# Fitting a nanobody to a Lactococcus helix-turn-helix protein

A helical surface that mixes oily side chains with carboxylates poses a double problem. A binder must cover the hydrophobic parts without leaving nearby charges stripped of water and short of partners. The target here, an HTH cro/C1-type domain-containing protein from Lactococcus, offered such a surface to a 125-residue nanobody.

Target sequence: MTLTSERIRQSRKDKALTLQELAEMMKVNKSTIVKWENGTNVPRIQTIESLSQFLEVDKGYLLGTQNERRTMSLTEFVESIDENQLVYNYRHLSRENKVILKGITDLMLENQE

Starting nanobody: QVQLVESGGGSVQAGGSLRLSCAASGSTSSIYPYGWFRQAPGKEREGVAALDTSLGRTYYADSVKGRFTVSLDNAKNTVYLQMNSLKPEDTALYYCAAQGRPRGRGGLRYYTSYWGQGTQVTVSA

Here is the predicted structure of the unmutated complex.
Amino acid sequence: MTLTSERIRQSRKDKALTLQELAEMMKVNKSTIVKWENGTNVPRIQTIESLSQFLEVDKGYLLGTQNERRTMSLTEFVESIDENQLVYNYRHLSRENKVILKGITDLMLENQE
Amino acid sequence: QVQLVESGGGSVQAGGSLRLSCAASGSTSSIYPYGWFRQAPGKEREGVAALDTSLGRTYYADSVKGRFTVSLDNAKNTVYLQMNSLKPEDTALYYCAAQGRPRGRGGLRYYTSYWGQGTQVTVSA
């Protein structure tokens, strides 16, 4: 077990990906993922770059040259700003409008997909 | 595949302006959103600005709000970052970023991220 192999495994689990799902994304056999995660094989640098993109962690984290898992992704940057604004707006809504918003969001969640 | 190429970096005195360009090529119709990140030496990479291509909404870090403007020229598939009133703390390597729409159904979601190589901006006092 190496730091890299352990960080690959943990990052996959944090993304709720199965071994098979990551294998499909990486276009490799499931056994290849198993060998990376148990330390039997060391991924090449280009492979680490692909893993970092799919698992949304920094290359340096996987290689063990940094402790931070990653910088914020573009999606997270946008979502954090939207979420902060939504919370701010909710807190400043009237009691009646808070009830309406909760009802609307519940309905949207029930009907999406 | 999407490829991103930044240009427009350089050196400027505090108070000056620069415009960064990011030319996008490839399967750009699936991009959602585009953005700019920066990384100063010894610091973590941070988000600067983003543009949601579907709604045309723009997003800015608090540190650059009112000074930077992100825009898109659809005809050229080029994203711009207009940087005004530059400060020495804006000195960094600036990266263009793009993200494809989430893929997967059922409970599995993932995103493809595209990054440029970066263009250096240096702001002297």

All structures were computed, and every effect came from comparing modelled interfaces, with nothing measured. Residues are numbered sequentially along each chain, not by an antibody scheme, and belong to the binder unless marked as the target's.

The starting design lay along a helix near the target's C-terminus. P33 of CDR1 and framework F37 rested on target L74, while Y59 of CDR2 covered target V78 and I81 and hydrogen-bonded to target D82. In CDR3, Q99 and Y111 met target T75. This design served as the current lead until a variant surpassed it.

## Around the target's C-terminal helix

Y110→M with Y111→F, both in CDR3, was probably a neutral change for predicted binding. Position 110 had no steady contact before or after. F111, lacking the tyrosine hydroxyl, no longer touched target T75, and as the pose shifted Y59 lost its hydrogen bond to target D82. These losses did not explain the tie, and the current lead stayed.

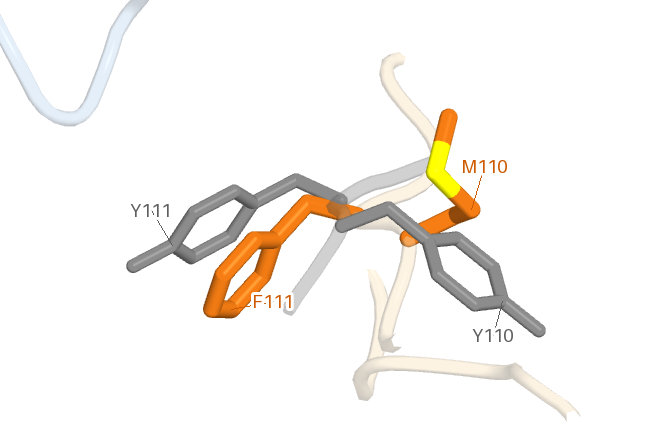
Y110→M and Y111→F, with the old binder laid onto the new pose and no target residue near enough to draw; close-ups show old side chains gray, new ones orange and target residues blue. The close-ups each come from a single predicted structure, whose polar contacts are dashed; only those that persist from model to model count as bonds in the text.

When Q99→L and Y111→R were made together in CDR3, the current lead was predicted to remain the better binder. The variant could not be placed reliably. Q99 had hydrogen-bonded to target T75, including its backbone, which a leucine side chain cannot do, and arginine put a charge where Y111 had leaned on that threonine. Either edit could have been responsible.

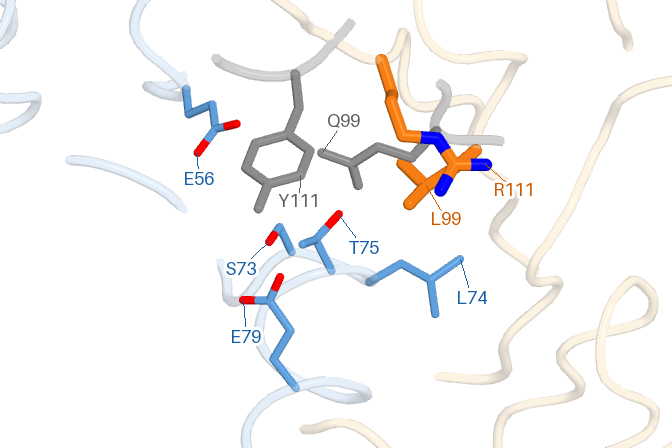
Q99→L and Y111→R near target E56, S73, L74, T75 and E79.

Y59→L in CDR2 with S113→T in CDR3 was likely a setback for modelled binding. Again no dependable pose emerged. S113 had no steady contact to lose, so suspicion fell on Y59, whose ring and hydroxyl had served both the hydrophobic face of the target helix and its D82. Leucine could offer only the hydrophobic half.

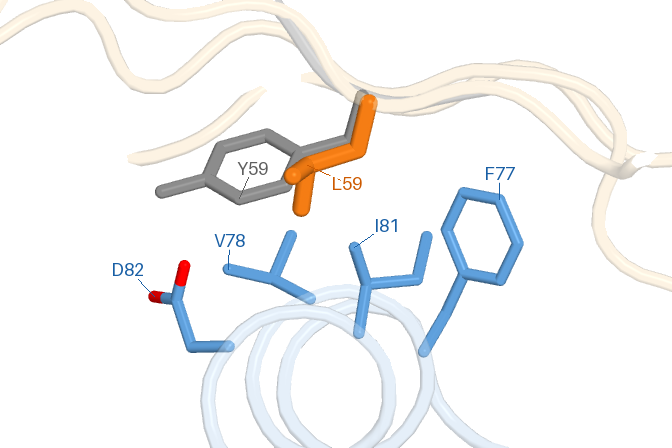
Y59→L laid onto the earlier design's pose, beside target F77, V78, I81 and D82.

G35→Y in CDR1 with R57→D in CDR2 came out as probably neutral in the prediction. G35 had only grazed target L74, and R57 target D82. In a different pose, Y35 lay against target F77 and V78, and D57 formed a salt bridge with target R69. The new contacts made chemical sense but brought no net gain, and neither edit was kept.

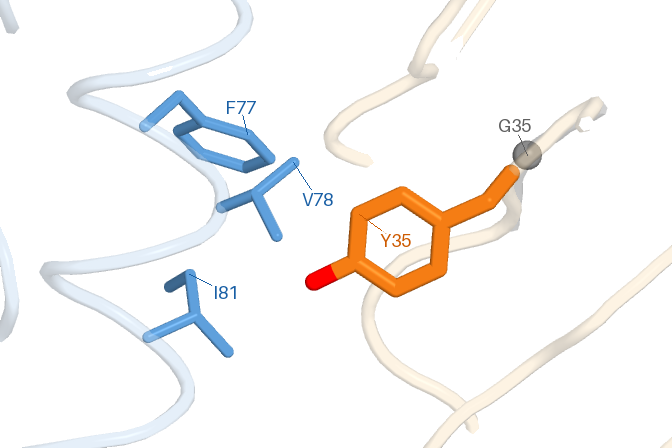
G35→Y with target F77, V78 and I81, the old binder laid onto the new pose.

With P33→I in CDR1 and Y111→E in CDR3, the current lead was predicted to be outperformed. Isoleucine kept proline's contact with target L74 and also reached target V78, a natural match of branched hydrophobic side chains. E111 still touched target T75 and now hydrogen-bonded to it, as did Y32, while Q99 gave up its bonds there. Better packing and the rearranged polar contacts may both have helped. This variant became the current lead.

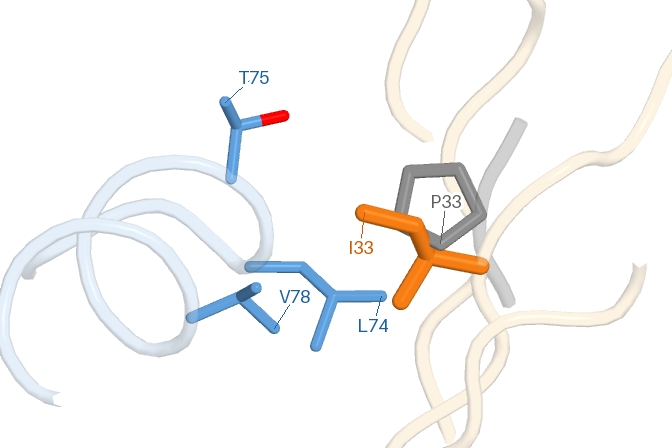
P33→I beside target L74, T75 and V78.

## The two sides of CDR3 and the adjoining loops

P102→W with T112→A, both in CDR3, was likely a large improvement in predicted binding. P102 had made no steady contact, and T112 had merely brushed target Q53. Now both the broad indole and the small alanine settled on target F54, suggesting that covering this ring was valuable, although neither edit was tested alone. R45 gained a hydrogen bond to target T71 and Q99 one to target E56, while those from Y32, Y59 and E111 were lost. Both edits were carried forward into the new current lead.

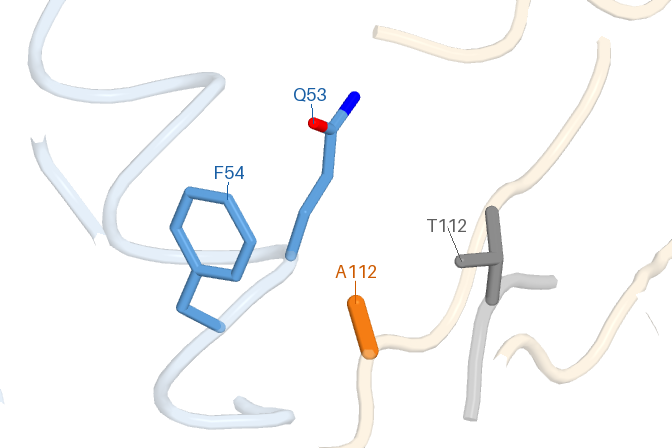
T112→A beside target Q53 and F54.

Y59→P in CDR2 with Y114→R in CDR3 probably made a far worse binder, by prediction. Proline still touched target V78 and I81 but no longer target D82, and arginine lost the contact that Y114 had made with target Q53. The hydrogen bonds of R45 to target T71 and Q99 to target E56 also went. Removing both rings seemed to loosen distant parts of the interface.

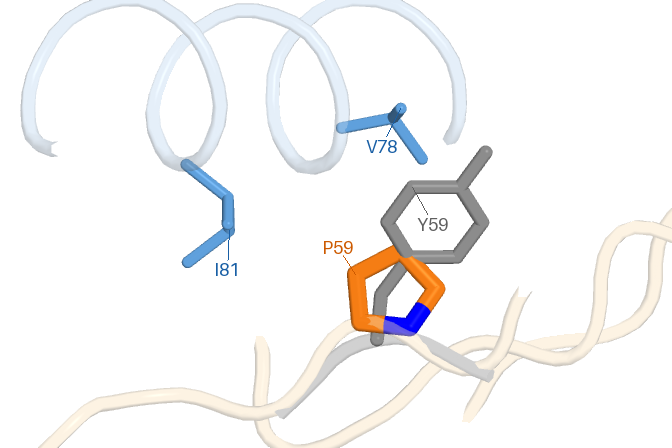
Y59→P with target V78 and I81, the old binder laid onto the new pose.

After Y32→K in CDR1 and S113→T in CDR3, the current lead was expected to remain much the better binder. Lysine lost only a glancing contact with target T75. S113, however, now shared a backbone-to-backbone hydrogen bond with target Q53, and both bonded to and rested on target E56. Threonine kept only the bond to target E56. Its extra methyl group may have hindered the close approach of the two backbones.

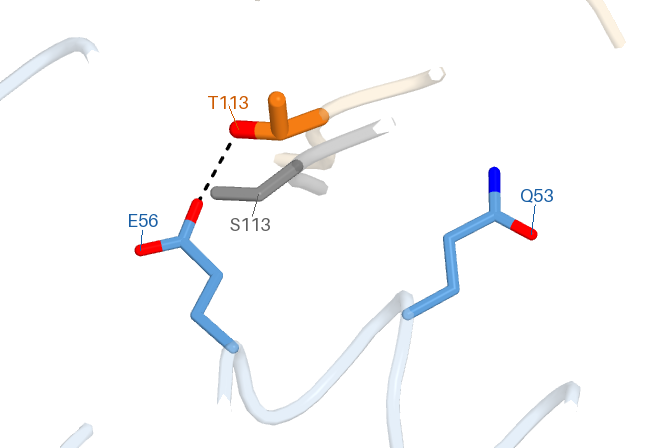
S113→T beside target Q53 and E56.

Y110→K with Y114→V, both in CDR3, was likely a large setback for computed binding. In the current lead, Y110 lay on target M25 and hydrogen-bonded to target E24. Lysine might have paired with that glutamate but made no steady contact, and valine lost touch with target Q53. W102 and A112 also left target F54, suggesting that one or both tyrosines helped seat the loop.

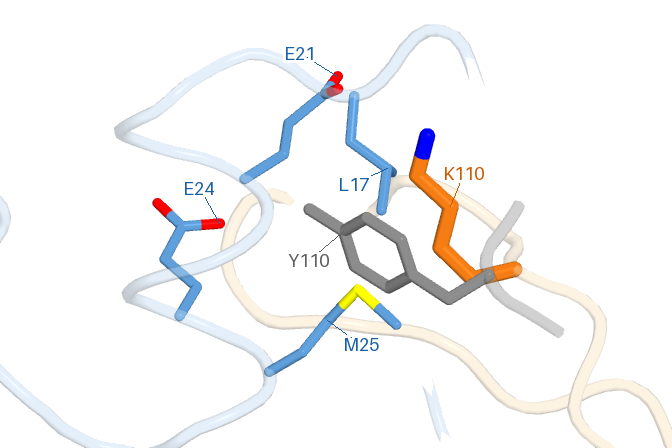
Y110→K with target L17, E21, E24 and M25.

Y59→I in CDR2 with Y110→N in CDR3 probably gave a far worse binder in the model. Isoleucine kept target V78 and I81 but lost target D82. Asparagine, though able to donate hydrogen bonds, is much shorter than tyrosine and held neither target E24 nor M25. The pose shifted, and W102 and A112 again came off target F54.

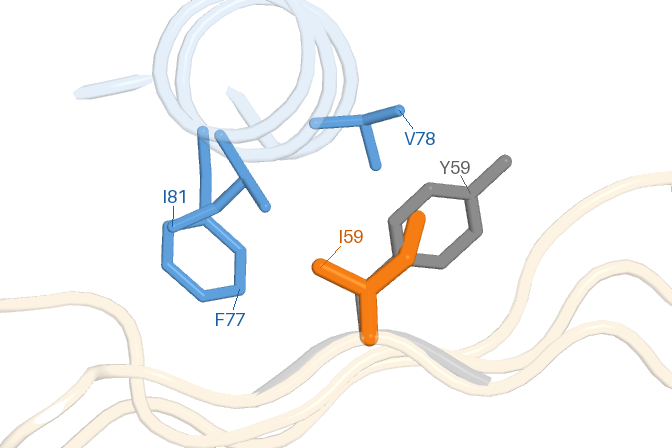
Y59→I with target F77, V78 and I81, the old binder laid onto the new pose.

## The middle of CDR3 and its neighbours

Once Y34→L in CDR1 and L108→R in CDR3 were introduced, the current lead was predicted to be surpassed. Position 34 only skimmed target L74 with either side chain. L108 had rested on target E21 without answering its charge, whereas arginine kept that contact, added a salt bridge and hydrogen-bonded to the backbone of target A16. This made R108 the likelier source of the gain, though it was not isolated. Y110 also reached target L17, and Y59 regained its bond to target D82. The variant became the current lead.

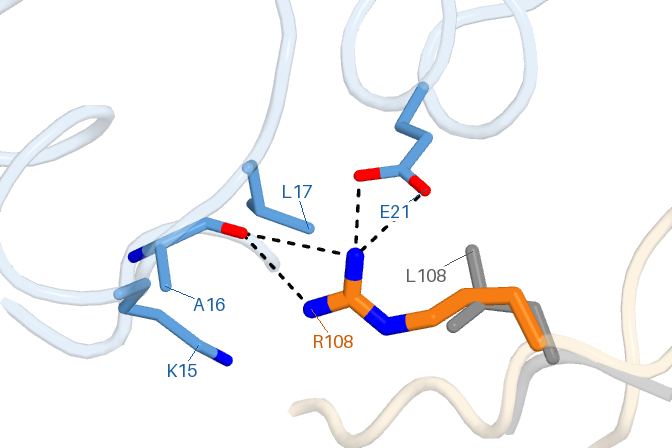
L108→R with target K15, A16, L17 and E21.

Y59→K in CDR2 with A112→V in CDR3 was likely a major setback for predicted binding. Lysine kept target V78 and I81 and formed a salt bridge with target D82, but the bridge from R57 to that aspartate disappeared. Valine touched target Q53 as well as F54, while R105 lost a backbone bond to target E24. The new contacts did not explain so large a drop, though exchanged charge partners or crowding at 112 may have contributed.

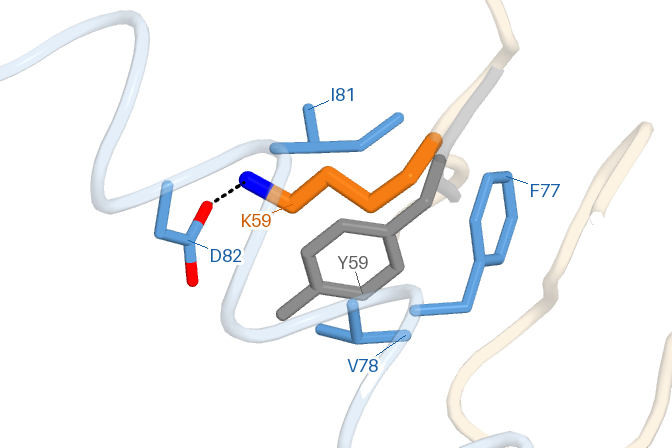
Y59→K with target F77, V78, I81 and D82.

G35→A in CDR1 with Y110→M in CDR3 was modelled as probably a much worse binder. Alanine made fuller contact with target L74. Methionine kept target L17 and E21 but lost target M25 and the hydrogen bond to target E24, and E44 came close to the like-charged target E68. Y110→M had been tolerated in the first variant, when that tyrosine had no steady partner, so its cost may have depended on the pose.

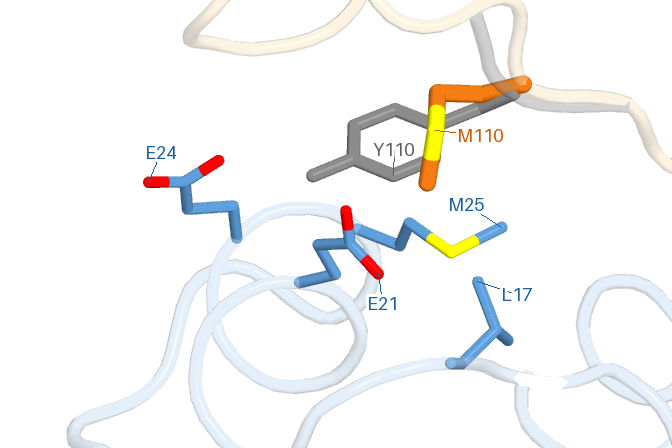
Y110→M with target L17, E21, E24 and M25.

Given R108→D and Y114→M, both in CDR3, the current lead was predicted to stay far ahead as a binder. Aspartate lost every contact that arginine had made with target A16 and E21, as might be expected of a short acid facing a glutamate. Methionine did not hold target Q53 as the tyrosine had, and the pose shifted.

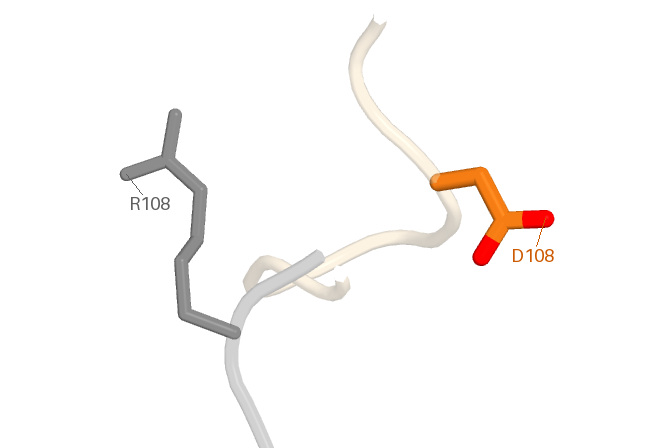
R108→D with the old binder laid onto the new pose and no target residue close enough to draw.

## The base of CDR3 and the CDR1 loop

A98→S with S113→T, both in CDR3, was likely a large setback for modelled binding. Position 98 remained at the fringe of target L74. T113 lost serine's hydrogen bonds to target Q53 and E56 and only grazed target S73. Threonine had now appeared here in several losing variants with different partners, which suggested, without proving, that branching fitted poorly.

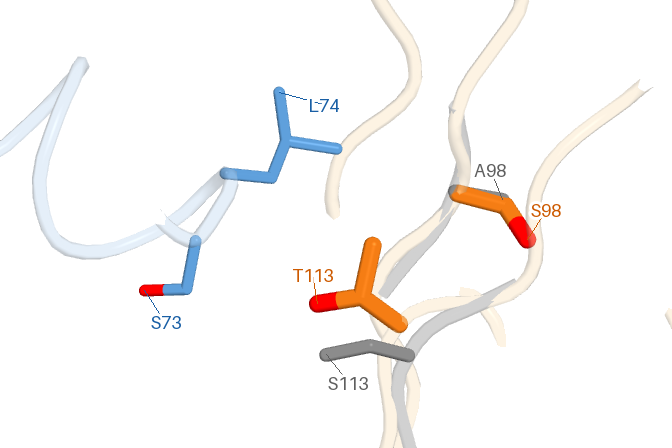
S113→T and A98→S with target S73 and L74, the old binder laid onto the new pose.

R108→M with S113→H, both in CDR3, probably produced a far worse binder, as computed. Methionine lay on target E21 but could supply neither the salt bridge nor the bond to target A16. Histidine kept the backbone bond with target Q53 and reached target S73 and L74, trading the hydrogen bond to target E56 for one to the backbone of target L74. Wider contact evidently did not offset the losses.

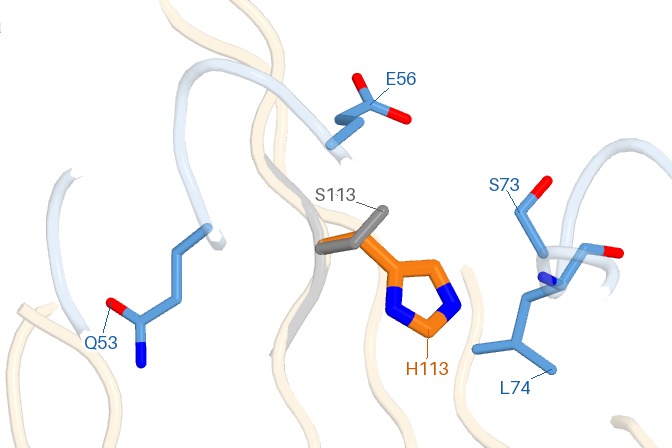
S113→H with target Q53, E56, S73 and L74.

With Y110→F and Y114→L in CDR3, the current lead was expected to remain the stronger binder by a wide margin. Phenylalanine kept target L17 and E21 but lost target E24 and M25. In a shifted pose, L114 moved from target Q53 to M25. The hydroxyl of Y110 may therefore have helped position its ring, although the second edit clouded that inference.

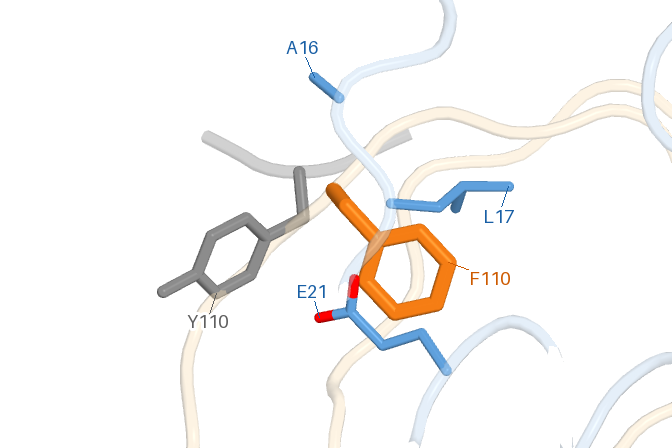
Y110→F with target A16, L17 and E21, the old binder laid onto the new pose.

G35→N in CDR1 with Y114→F in CDR3 was likely a severe setback for predicted binding. The variant had no trustworthy pose. Asparagine added polar bulk where glycine had sat near the hydrophobic target L74, and phenylalanine removed the hydroxyl from the ring on target Q53. The earlier contacts could not show which mattered.

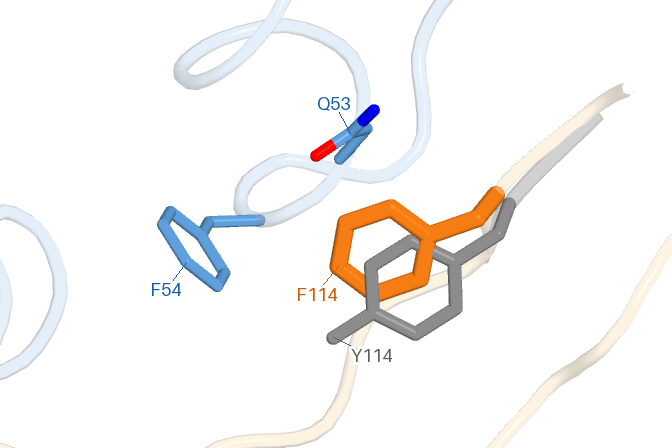
Y114→F laid onto the earlier design's pose, beside target Q53 and F54.

I33→W in CDR1 with Y110→V in CDR3 probably made a far worse binder in the prediction. Tryptophan touched the same target L74, T75 and V78 as isoleucine, so its bulk reached nothing new. Valine kept target L17 and M25 but lost target E21 and E24, and Y59 came away from target D82. Once more, a hydrophobic replacement did only part of the work of Y110.

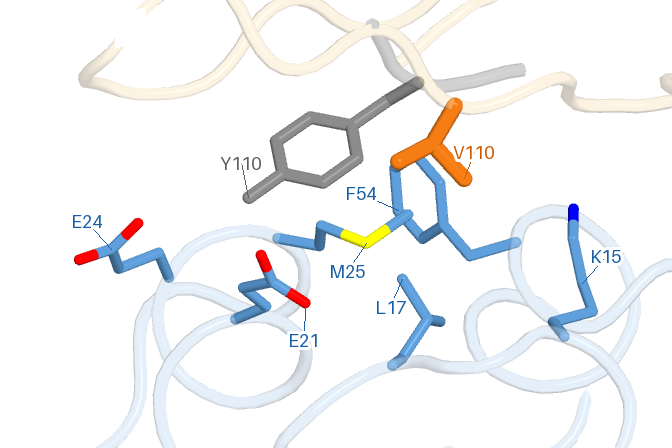
Y110→V with target K15, L17, E21, E24, M25 and F54.

## What the target asks of a binder

The best design overall carried P33→I, Y34→L, P102→W, L108→R, Y111→E and T112→A. It was predicted to bind far better than the start, with a confidently modelled interface.

Final nanobody: QVQLVESGGGSVQAGGSLRLSCAASGSTSSIYILGWFRQAPGKEREGVAALDTSLGRTYYADSVKGRFTVSLDNAKNTVYLQMNSLKPEDTALYYCAAQGRWRGRGGRRYEASYWGQGTQVTVSA

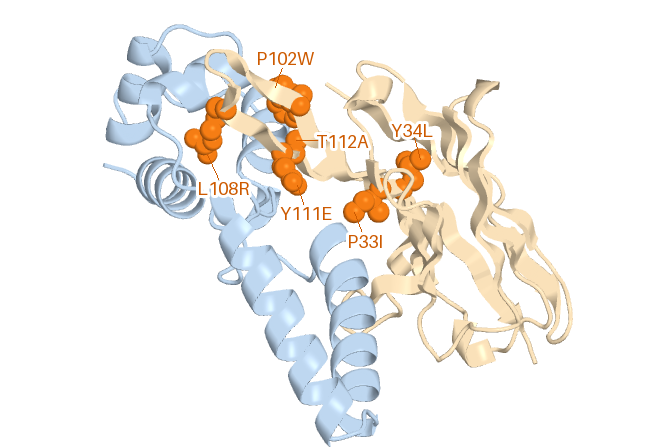
The whole final complex, with the target pale blue, the binder pale orange and side chains that differ from the start as orange spheres.

The predictions favored a binder that joined neighbouring surfaces, though paired edits left each residue's share uncertain. Along the target's L74 to D82 helix, they favored hydrophobic cover from I33, F37 and A50, with Y59 supplying both a ring and a hydroxyl, and R57 pairing with target D82. Over target F54, they favored a large aromatic at 102 together with a small residue at 112.

The acidic surface around target E21 and E24 suited a long cation at 108 and tyrosine at 110, which covered target L17 and M25 while hydrogen-bonding to target E24. Near target Q53 and E56, the models preferred a small, unbranched serine at 113 and tyrosine at 114, supported by Q99. E111 remained close to the like-charged target E56, so its charge was not clearly an asset.

Once this interface had formed, the predictions disfavored every variant that replaced Y59, Y110 or Y114, enlarged S113 or removed the positive charge at 108. They favored side chains that met the hydrophobic and polar needs of a patch together over those that merely added bulk or charge.